# Antibody Fv variants against a Microbacterium WYL domain-containing protein

Target sequence: MSGMSENDVHPRHSGARCAYAWCTTRHGLTVHPDDETHRSSGSGFTARVRGSDESGAGRESEVEVGILRRPGDVENWLAIELGSVGLALSIGGARELRRVLAEDPQIREALSS

Starting Fv: VH: QVQLQESGPGLVKPSETLSLTCTVSGFGFKSYEDHWVRQAPGKGLEWLGVIYDSGNTIYNTPFTSRLTISVDTSKNQFSLKLSSVTAADTAVYYCARTGLFGSVHWGQGTLVTVSS VL: EIVLTQSPDFQSVTPKEKVTITCRASQSVDFSLHWYQQKPDQSPKLLIKHASVLQSGIPSRFSGSGSGTDFTLTINSLEAEDAATYYCQQYYSALQTFGQGTKLEIK

In silico complex, binder last:
């Protein structure tokens, strides 16, 4: 199996075909069909992370965000890895999160500082 | 934070089986790829093989008859067995995990010496 | 097997200079190439994934470019802590391989 990095850059490479435009997985060449996961190249940054009920400065963590569809999924998911924890939102939930981040006046004010 | 730790005997006799376990902690997703890589003293990196959480494996060609990689997902561990070792198998052995979006996390490595 | 050949094998470099390391694949690997840094007695550290994507936490002086058979790692304005051995790795083939390494020393 290829080492998973197909989700790092959105490809325009020859020989790669996938039903999902965002997918960087090379299907049928390096991965058994039952192990194939569709994944975007992902985007990363570092941030201090803590649990919502913790105090203090948090811990530096690598954060990665991308689109994922596992074998058997009936829809696509926005996946977020935050160090030792992670979560995934359905695309509909991700759209709502995007709307809230963009439109909530208090969030906008806090982020504009 | 994802952490990987190799464990196993540091000294193995010729003709015996080298056995290592990698324990992974601090990751939030289960769909990943687990690799073993080694580095002989003063030499470059040599990829040995990969196992997916499905249990499917792919081994580097020189090792197909001697190498077994296995996974225990309930313990978040994966293992390496290399049979019929010789002095040429002396190396630092690294485990590594490819995360969901291509980040690769490495263990610190463990030296295994093959000697009488 | 896809062979990756790095150039140069060794380079002695002055801080603040621009450093270029190349990796040539024996056949096309598209964008499926990583770059790693390895300091003495340490495990490899991912710098660049998928030919050109900077790994989070890696200084922006590192960059990667190329596709197919020819790839370049660039360090703009070298720092003393960049003394290390650098490896490329292809994961295009199920049988993954590493380049032979490029050792950088600081004058």
């Amino acid at each position: 199996m290829s080492g998973m990095s197909e989700n790092d850059v959105h490809p325009r490479h020859s020989g790669a075909r996938c039903a999902y435009a965002w997918c960087t997985t090379r299907h049928g060449l390096t991965v058994h069909p039952d192990d194939e996961t569709h994944r975007s190249s992902g985007s990363g940054f570092t941030a201090r992370v803590r649990g919502s009920d913790e105090s203090g400065a948090g811990r530096e963590s690598e954060v990665e965000v991308g689109i994922l569809r596992r074998p058997g999924d009936v829809e696509n998911w926005l996946a977020i890895e935050l160090g030792s924890v992670g979560l995934a939102l359905s695309i509909g939930g991700a759209r709502e999160l995007r709307r809230v981040l963009a439109e909530d006046p208090q969030i906008r004010e806090a982020l504009s500082s | 934070q994802v952490q990987l730790q190799e464990s196993g005997p540091g000294l193995v006799k010729p003709s015996e089986t080298l056995s290592l376990t990698c324990t992974v902690s601090g990751f939030g997703f289960k769909s990943y790829e687990d690799h073993w890589v080694r580095q002989a003293p003063g030499k470059g990196l040599e990829w040995l093989g990969v196992i997916y959480d499905s249990g499917n494996t792919i081994y580097n060609t020189p090792f197909t008859s001697r190498l077994t990689i296995s996974v225990d997902t309930s313990k978040n561990q994966f293992s390496l067995k290399l049979s019929s070792v010789t002095a040429a198998d002396t190396a630092v052995y690294y485990c590594a995990r490819t995360g969901l979006f291509g980040s690769v996390h490495w263990g610190q490595g463990t030296l295994v010496t093959v000697s009488s | 097997e896809i062979v990756l050949t790095q150039s140069p094998d060794f380079q002695s470099v002055t801080p603040k200079e621009k450093v270029t390391i190349t990796c040539r694949a024996s056949q096309s690997v598209d964008f499926s190439l990583h770059w790693y840094q390895q300091k003495p007695d340490q495990s490899p550290k991912l710098l660049i994934k998928h030919a050109s994507v900077l790994q989070s936490g890696i200084p922006s002086r590192f960059s990667g470019s190329g596709s197919g058979t020819d790839f370049t790692l660039t360090i703009n304005s070298l720092e003393a802590e960049d003394a290390a051995t650098y490896y490329c790795q292809q994961y295009y083939s199920a049988l993954q391989t590493f380049g032979q390494g490029t050792k950088l020393e600081i004058k």

The site on this WYL domain-containing protein combined a face of β-strands, carrying the acidic E62, E64 and E81 beside the nonpolar V65, L68 and A79, with neighbouring loops and a short helical turn at D35. In the starting design, CDR-H3 lay across the strands, CDR-H2 met D35, and the light chain reached R26, G44, F45, E62 and E64.

All structures and outcomes here were computed, and none has been tested experimentally. Binder residues carry H: or L: for the heavy or light chain and are numbered sequentially along each; target residues have no prefix.

## The heavy chain around D35 and R70

Round 1 replaced S with D at position H:31, and the modelled interaction got stronger. The serine, in CDR-H1, had no steady partner. With a shift in pose, the aspartate formed a salt bridge with R70, a hydrogen bond to T37 and a backbone hydrogen bond to R39. A carboxylate plausibly suited this spot between an arginine and a hydroxyl group. The variant became the current lead.

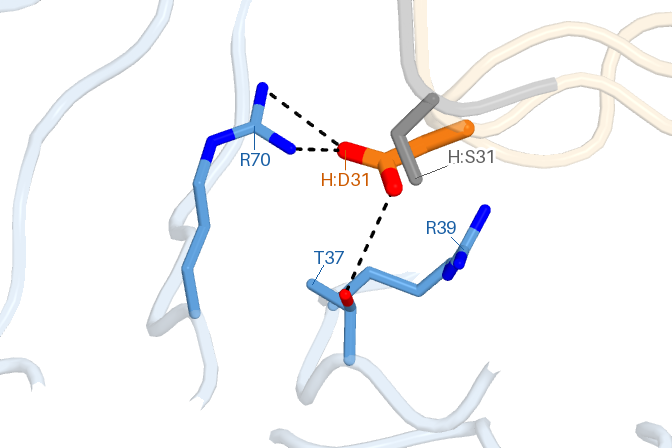
S to D at position H:31, with the old side chain in gray, the new one in orange, and target residues T37, R39 and R70 in blue. Dashes in these pictures mark polar contacts in a single prediction; the text follows the consensus of the predictions, so the two can differ.

In round 2, S to G at position H:54 left predicted binding about the same. The CDR-H2 serine had hydrogen-bonded to D35, whereas glycine made no lasting contact, so that bond appeared dispensable. The serine stayed.

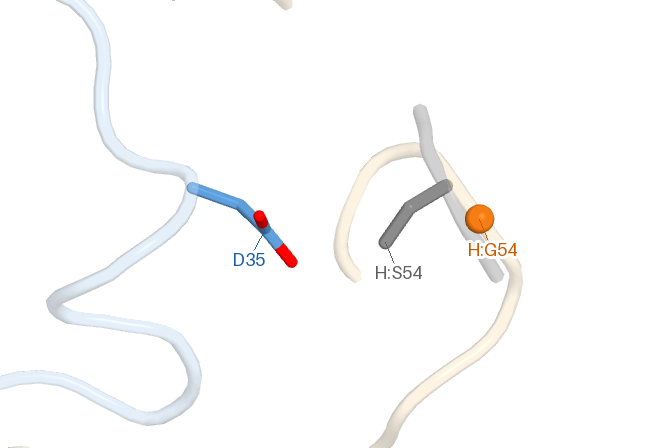
S to G at position H:54, beside target D35.

## The light-chain framework at S41 and E64

Round 3, K to N at position L:49, gave a far poorer predicted binder and was dropped. This framework lysine had made a salt bridge with E64 and a hydrogen bond to the S41 backbone. Asparagine is shorter and neutral, and may have been unable to reach either. The variant could not be placed reliably on the target, so its contacts were unknown.

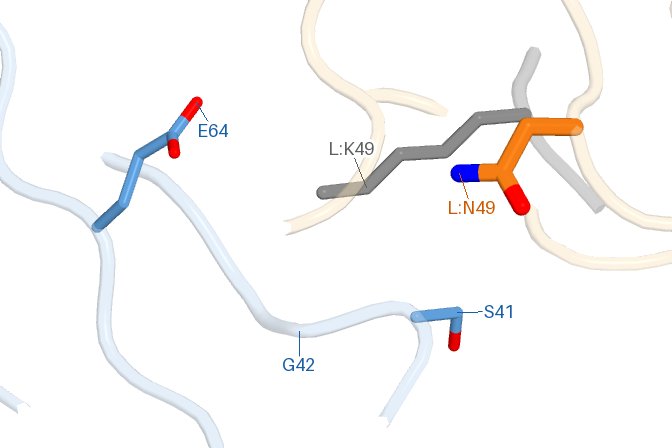
K to N at position L:49, with target S41, G42 and E64.

Round 4 combined D to E at position H:31 with K to E at position L:49. The modelled interaction became much weaker, and neither was kept. Again, no trustworthy pose emerged. A glutamate at L:49 would face the like charge of E64, while the longer acid at H:31 might fit less well between T37 and R70. Their effects could not be separated.

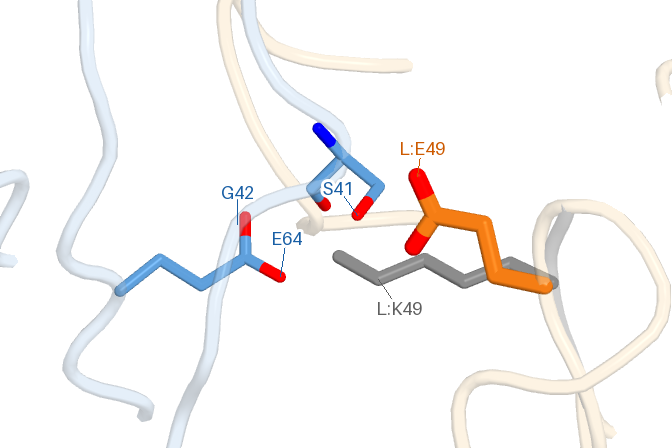
K to E at position L:49, with the variant laid onto the earlier design's pose near target S41, G42 and E64.

## The light-chain loops along T24 to L29

With S to Y at position L:32, round 5 produced a better predicted binder. The CDR-L1 serine had only grazed R26. The pose shifted, and the tyrosine lay against T24 and R26 and hydrogen-bonded to the T24 backbone. Its ring probably spanned a gap that serine could not. L:Y32 joined H:D31 in the current lead.

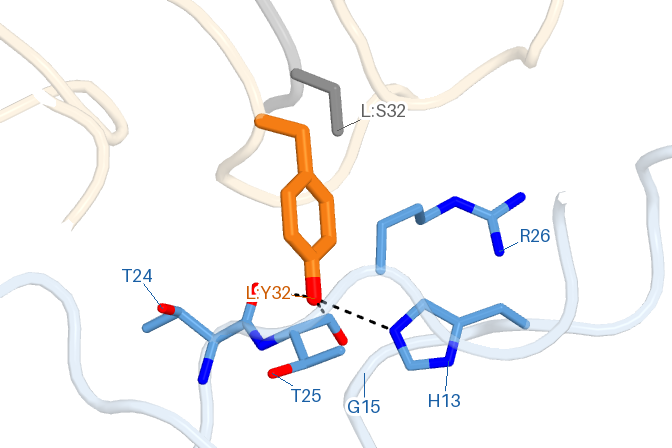
S to Y at position L:32, with target T24, T25 and R26.

Round 6 paired K to H at position L:49 with Y to Q at position L:92; predicted binding held level, and the current lead stood. Histidine gave up the lysine's bonds to E64 and S41 but rested against S41. In CDR-L3, glutamine preserved the tyrosine's packing and backbone hydrogen bond with R26 and added a further hydrogen bond to it. The E64 salt bridge was therefore not indispensable in this pairing, although gains at R26 or elsewhere may have offset its loss.

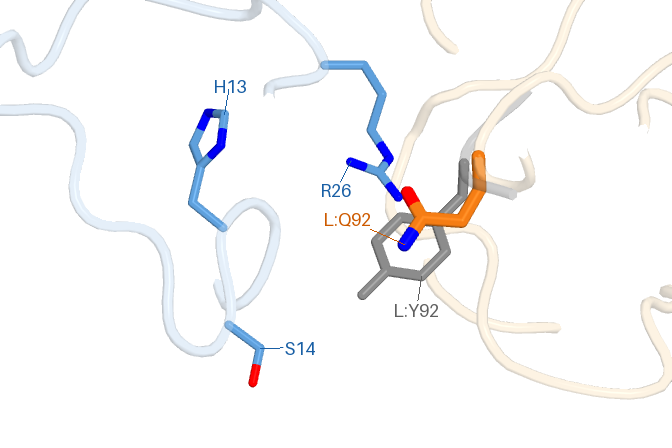
Y to Q at position L:92, with target H13, S14 and R26.

Round 7 brought Y to S at position L:32 and L to S at position L:95, with no appreciable change in the modelled interaction. Neither was adopted. The tyrosine's contacts with T24 and R26 disappeared, and L:95 had no steady contact before or after. Given round 5, a loss might have been expected. The second replacement or the shifted pose, which brought H:F29 against E81 and H:Y52 against D35, may have compensated, but the contacts did not settle this.

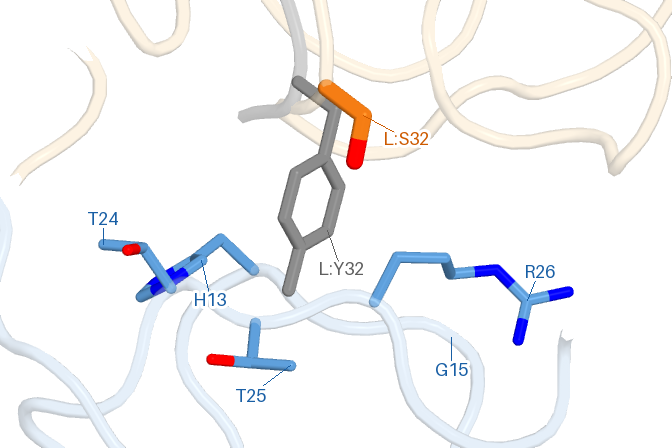
Y to S at position L:32, with target T24, T25 and R26.

In round 8, F to Q at position H:27 and A to Q at position L:94 yielded a comparable predicted binder, leaving the current lead in place. H:27 only skimmed the region around S84 with either side chain. At L:94, where alanine had brushed L29, glutamine packed against it and hydrogen-bonded to its backbone in a shifted pose. Such a bond may do little more than repay the cost of taking an amide out of water.

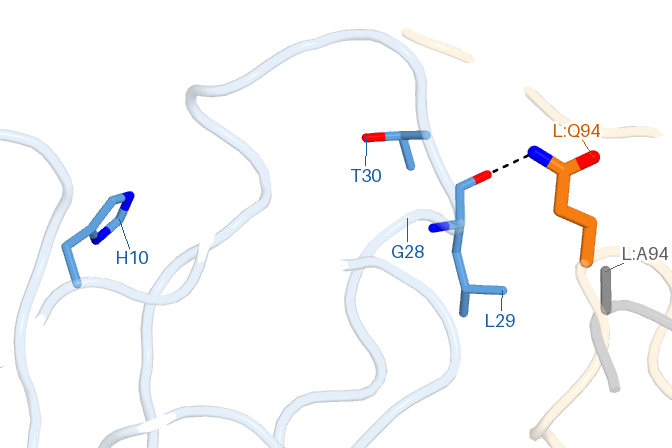
A to Q at position L:94, with target G28, L29 and T30.

## CDR-H3 on the strands

Round 9 tried L to H at position H:100, and the modelled interaction was essentially unchanged. Histidine retained the leucine's backbone hydrogen bond to R39 and its packing against L68 and E81. It also hydrogen-bonded to E81, while H:H105 lost its bond to E62. This partly polar, partly nonpolar patch seemed to accept either side chain, and leucine remained.

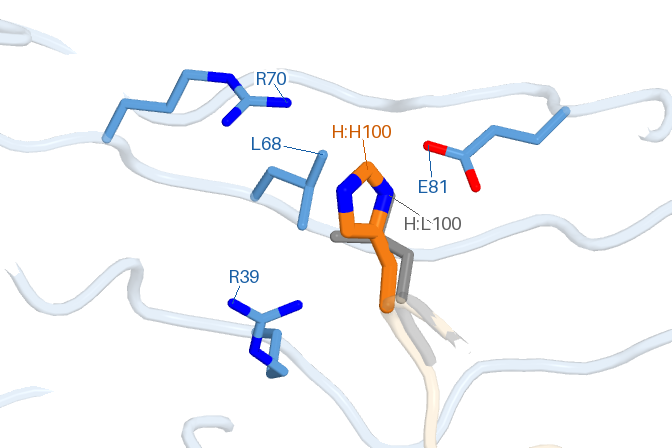
L to H at position H:100, with target R39, L68, R70 and E81.

Round 10 joined F to Y at position H:101 with L to V at position L:95. Predicted binding was much as before, and neither went forward. Phenylalanine had lain against R39, G42, G66, A79 and E81. In a shifted pose, tyrosine covered S41, G42, E64, V65, G66 and A79, and hydrogen-bonded to the backbones of G66 and A79. The small residues here presumably left room for either flat ring. L:95 still had no steady partner.

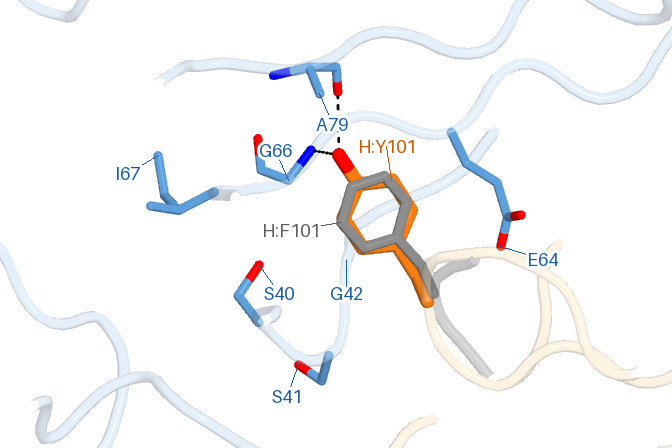
F to Y at position H:101, with target S41, G42, E64, G66 and A79.

## CDR-H2, CDR-H1 and the rim of the site

Round 11 introduced D to Y at position H:53 and I to H at position H:58, and the modelled interaction grew far stronger. Both CDR-H2 replacements entered the current lead. The aspartate had lacked a steady contact, and the tyrosine only brushed D35. At H:58, packing against T30 gave way to a hydrogen bond with the L29 backbone.

The pose also moved: H:F29 settled against L68, A79 and E81, while H:L100 and H:F101 left E81. Removing an acid near D35, adding the hydrogen bond and seating H:F29 could each have helped, but neither replacement was tested alone.

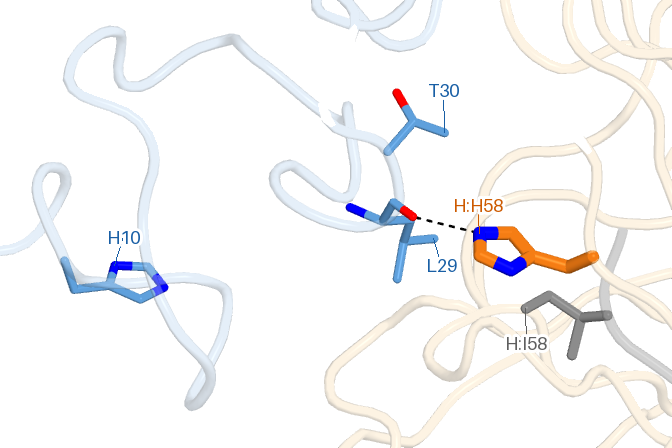
I to H at position H:58, with target H10, L29 and T30.

G to Q at position H:28, in round 12, made no real difference to predicted binding and was not retained. Glycine had lightly touched E81 and the stretch from S84 to G86. Glutamine grazed only E81, while its neighbour H:F27 packed against that stretch, suggesting an even trade within CDR-H1.

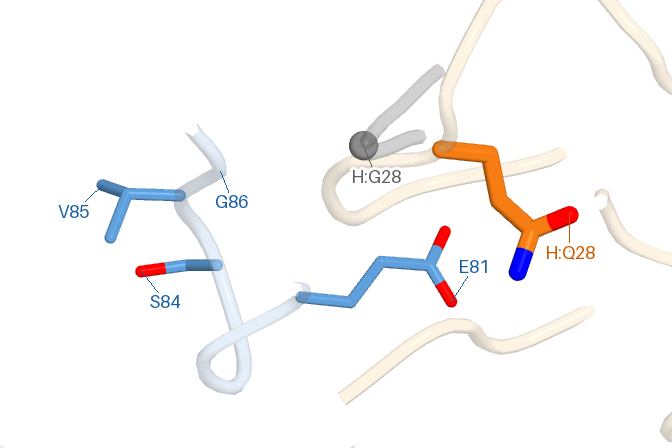
G to Q at position H:28, with target E81, S84, V85 and G86.

Round 13 combined D to H at position H:31 with Y to K at position H:52. The result was a much poorer predicted binder, which was set aside. Histidine packed against R70 and hydrogen-bonded to it, but lost the salt bridge and the bonds to T37 and R39. Lysine kept the tyrosine's contact with D35 but not with T30. As the pose shifted, H:F29 also came away from L68, A79 and G86. Either replacement could have driven the decline.

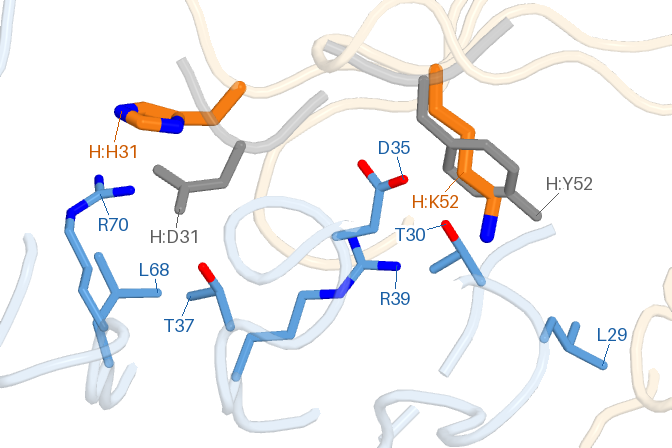
D to H at position H:31 and Y to K at position H:52, with target T30, D35, T37, R39 and R70.

In round 14, D to N at position H:31 and H to N at position H:105 weakened the modelled interaction, so the current lead stayed. H:N31 hydrogen-bonded to T37, R39, R70 and the D34 backbone, but a neutral amide cannot form a salt bridge. In CDR-H3, H:N105 lost the histidine's hydrogen bond to E62. The result fitted a preference for negative charge at H:31, although the loss at E62 could also explain it.

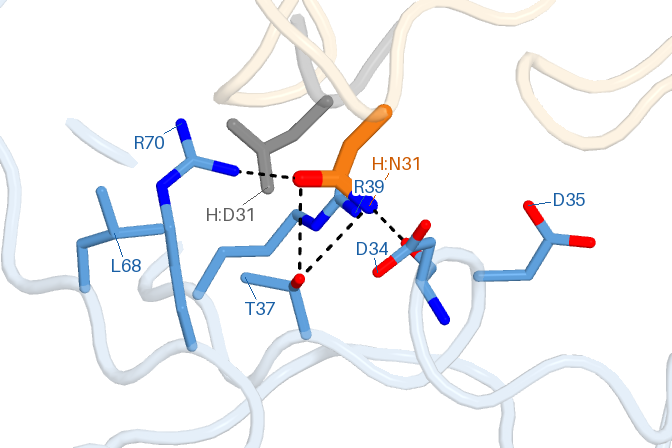
D to N at position H:31, with target D34, T37, R39 and R70.

Round 15, S to I at position L:28, left predicted binding where it was and was not carried forward. The CDR-L1 serine had scarcely reached S14, and isoleucine found no steady partner, as might be expected at the rim.

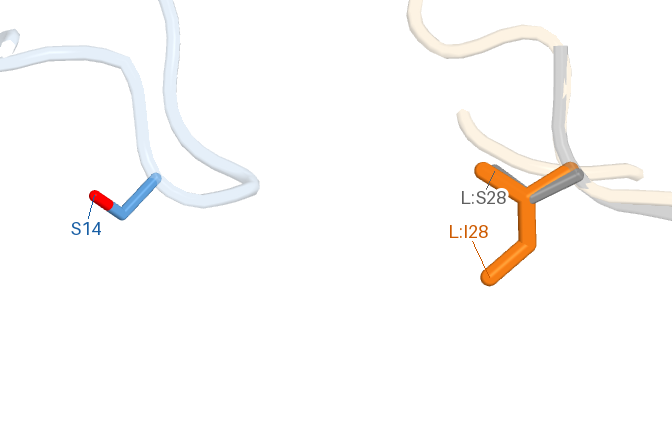
S to I at position L:28, beside target S14.

## The interface as a whole

The best design overall came from round 11 and was a far better predicted binder than the start. It carried H:D31, H:Y53, H:H58 and L:Y32.

Its sequence: VH: QVQLQESGPGLVKPSETLSLTCTVSGFGFKDYEDHWVRQAPGKGLEWLGVIYYSGNTHYNTPFTSRLTISVDTSKNQFSLKLSSVTAADTAVYYCARTGLFGSVHWGQGTLVTVSS VL: EIVLTQSPDFQSVTPKEKVTITCRASQSVDFYLHWYQQKPDQSPKLLIKHASVLQSGIPSRFSGSGSGTDFTLTINSLEAEDAATYYCQQYYSALQTFGQGTKLEIK

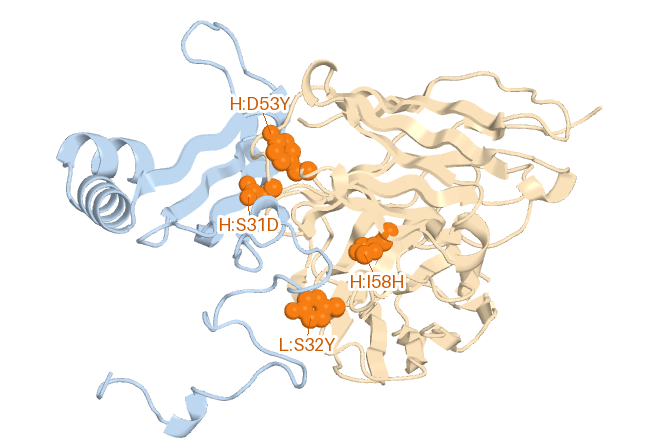
The whole final complex, with the target in pale blue, the binder in pale orange, and side chains that differ from the start as orange spheres.

Along the target's loops, the predictions favored aspartate at H:31, between T37 and R70, and tyrosine at L:32 against T24 to R26, although serine did as well there when paired with L:S95. Near D35 and L29 they favored H:Y53 and H:H58 as a pair. On the strands, the preferred pose used the bulky side chains of H:F29, H:L100 and H:F101, with histidine tolerated at H:100 and tyrosine at H:101. At L:49, they favored a side chain able to reach S41: lysine, which also paired with E64, or histidine in the company of L:Q92.

The predictions argued against asparagine at L:49. Less certainly, since these came in pairs, they also disfavored an acid at L:49, replacing H:D31, and giving up H:Y52 or H:H105. Extra hydrogen bonds often brought no predicted gain, so a new contact is best judged alongside what the rest of the interface gains or loses.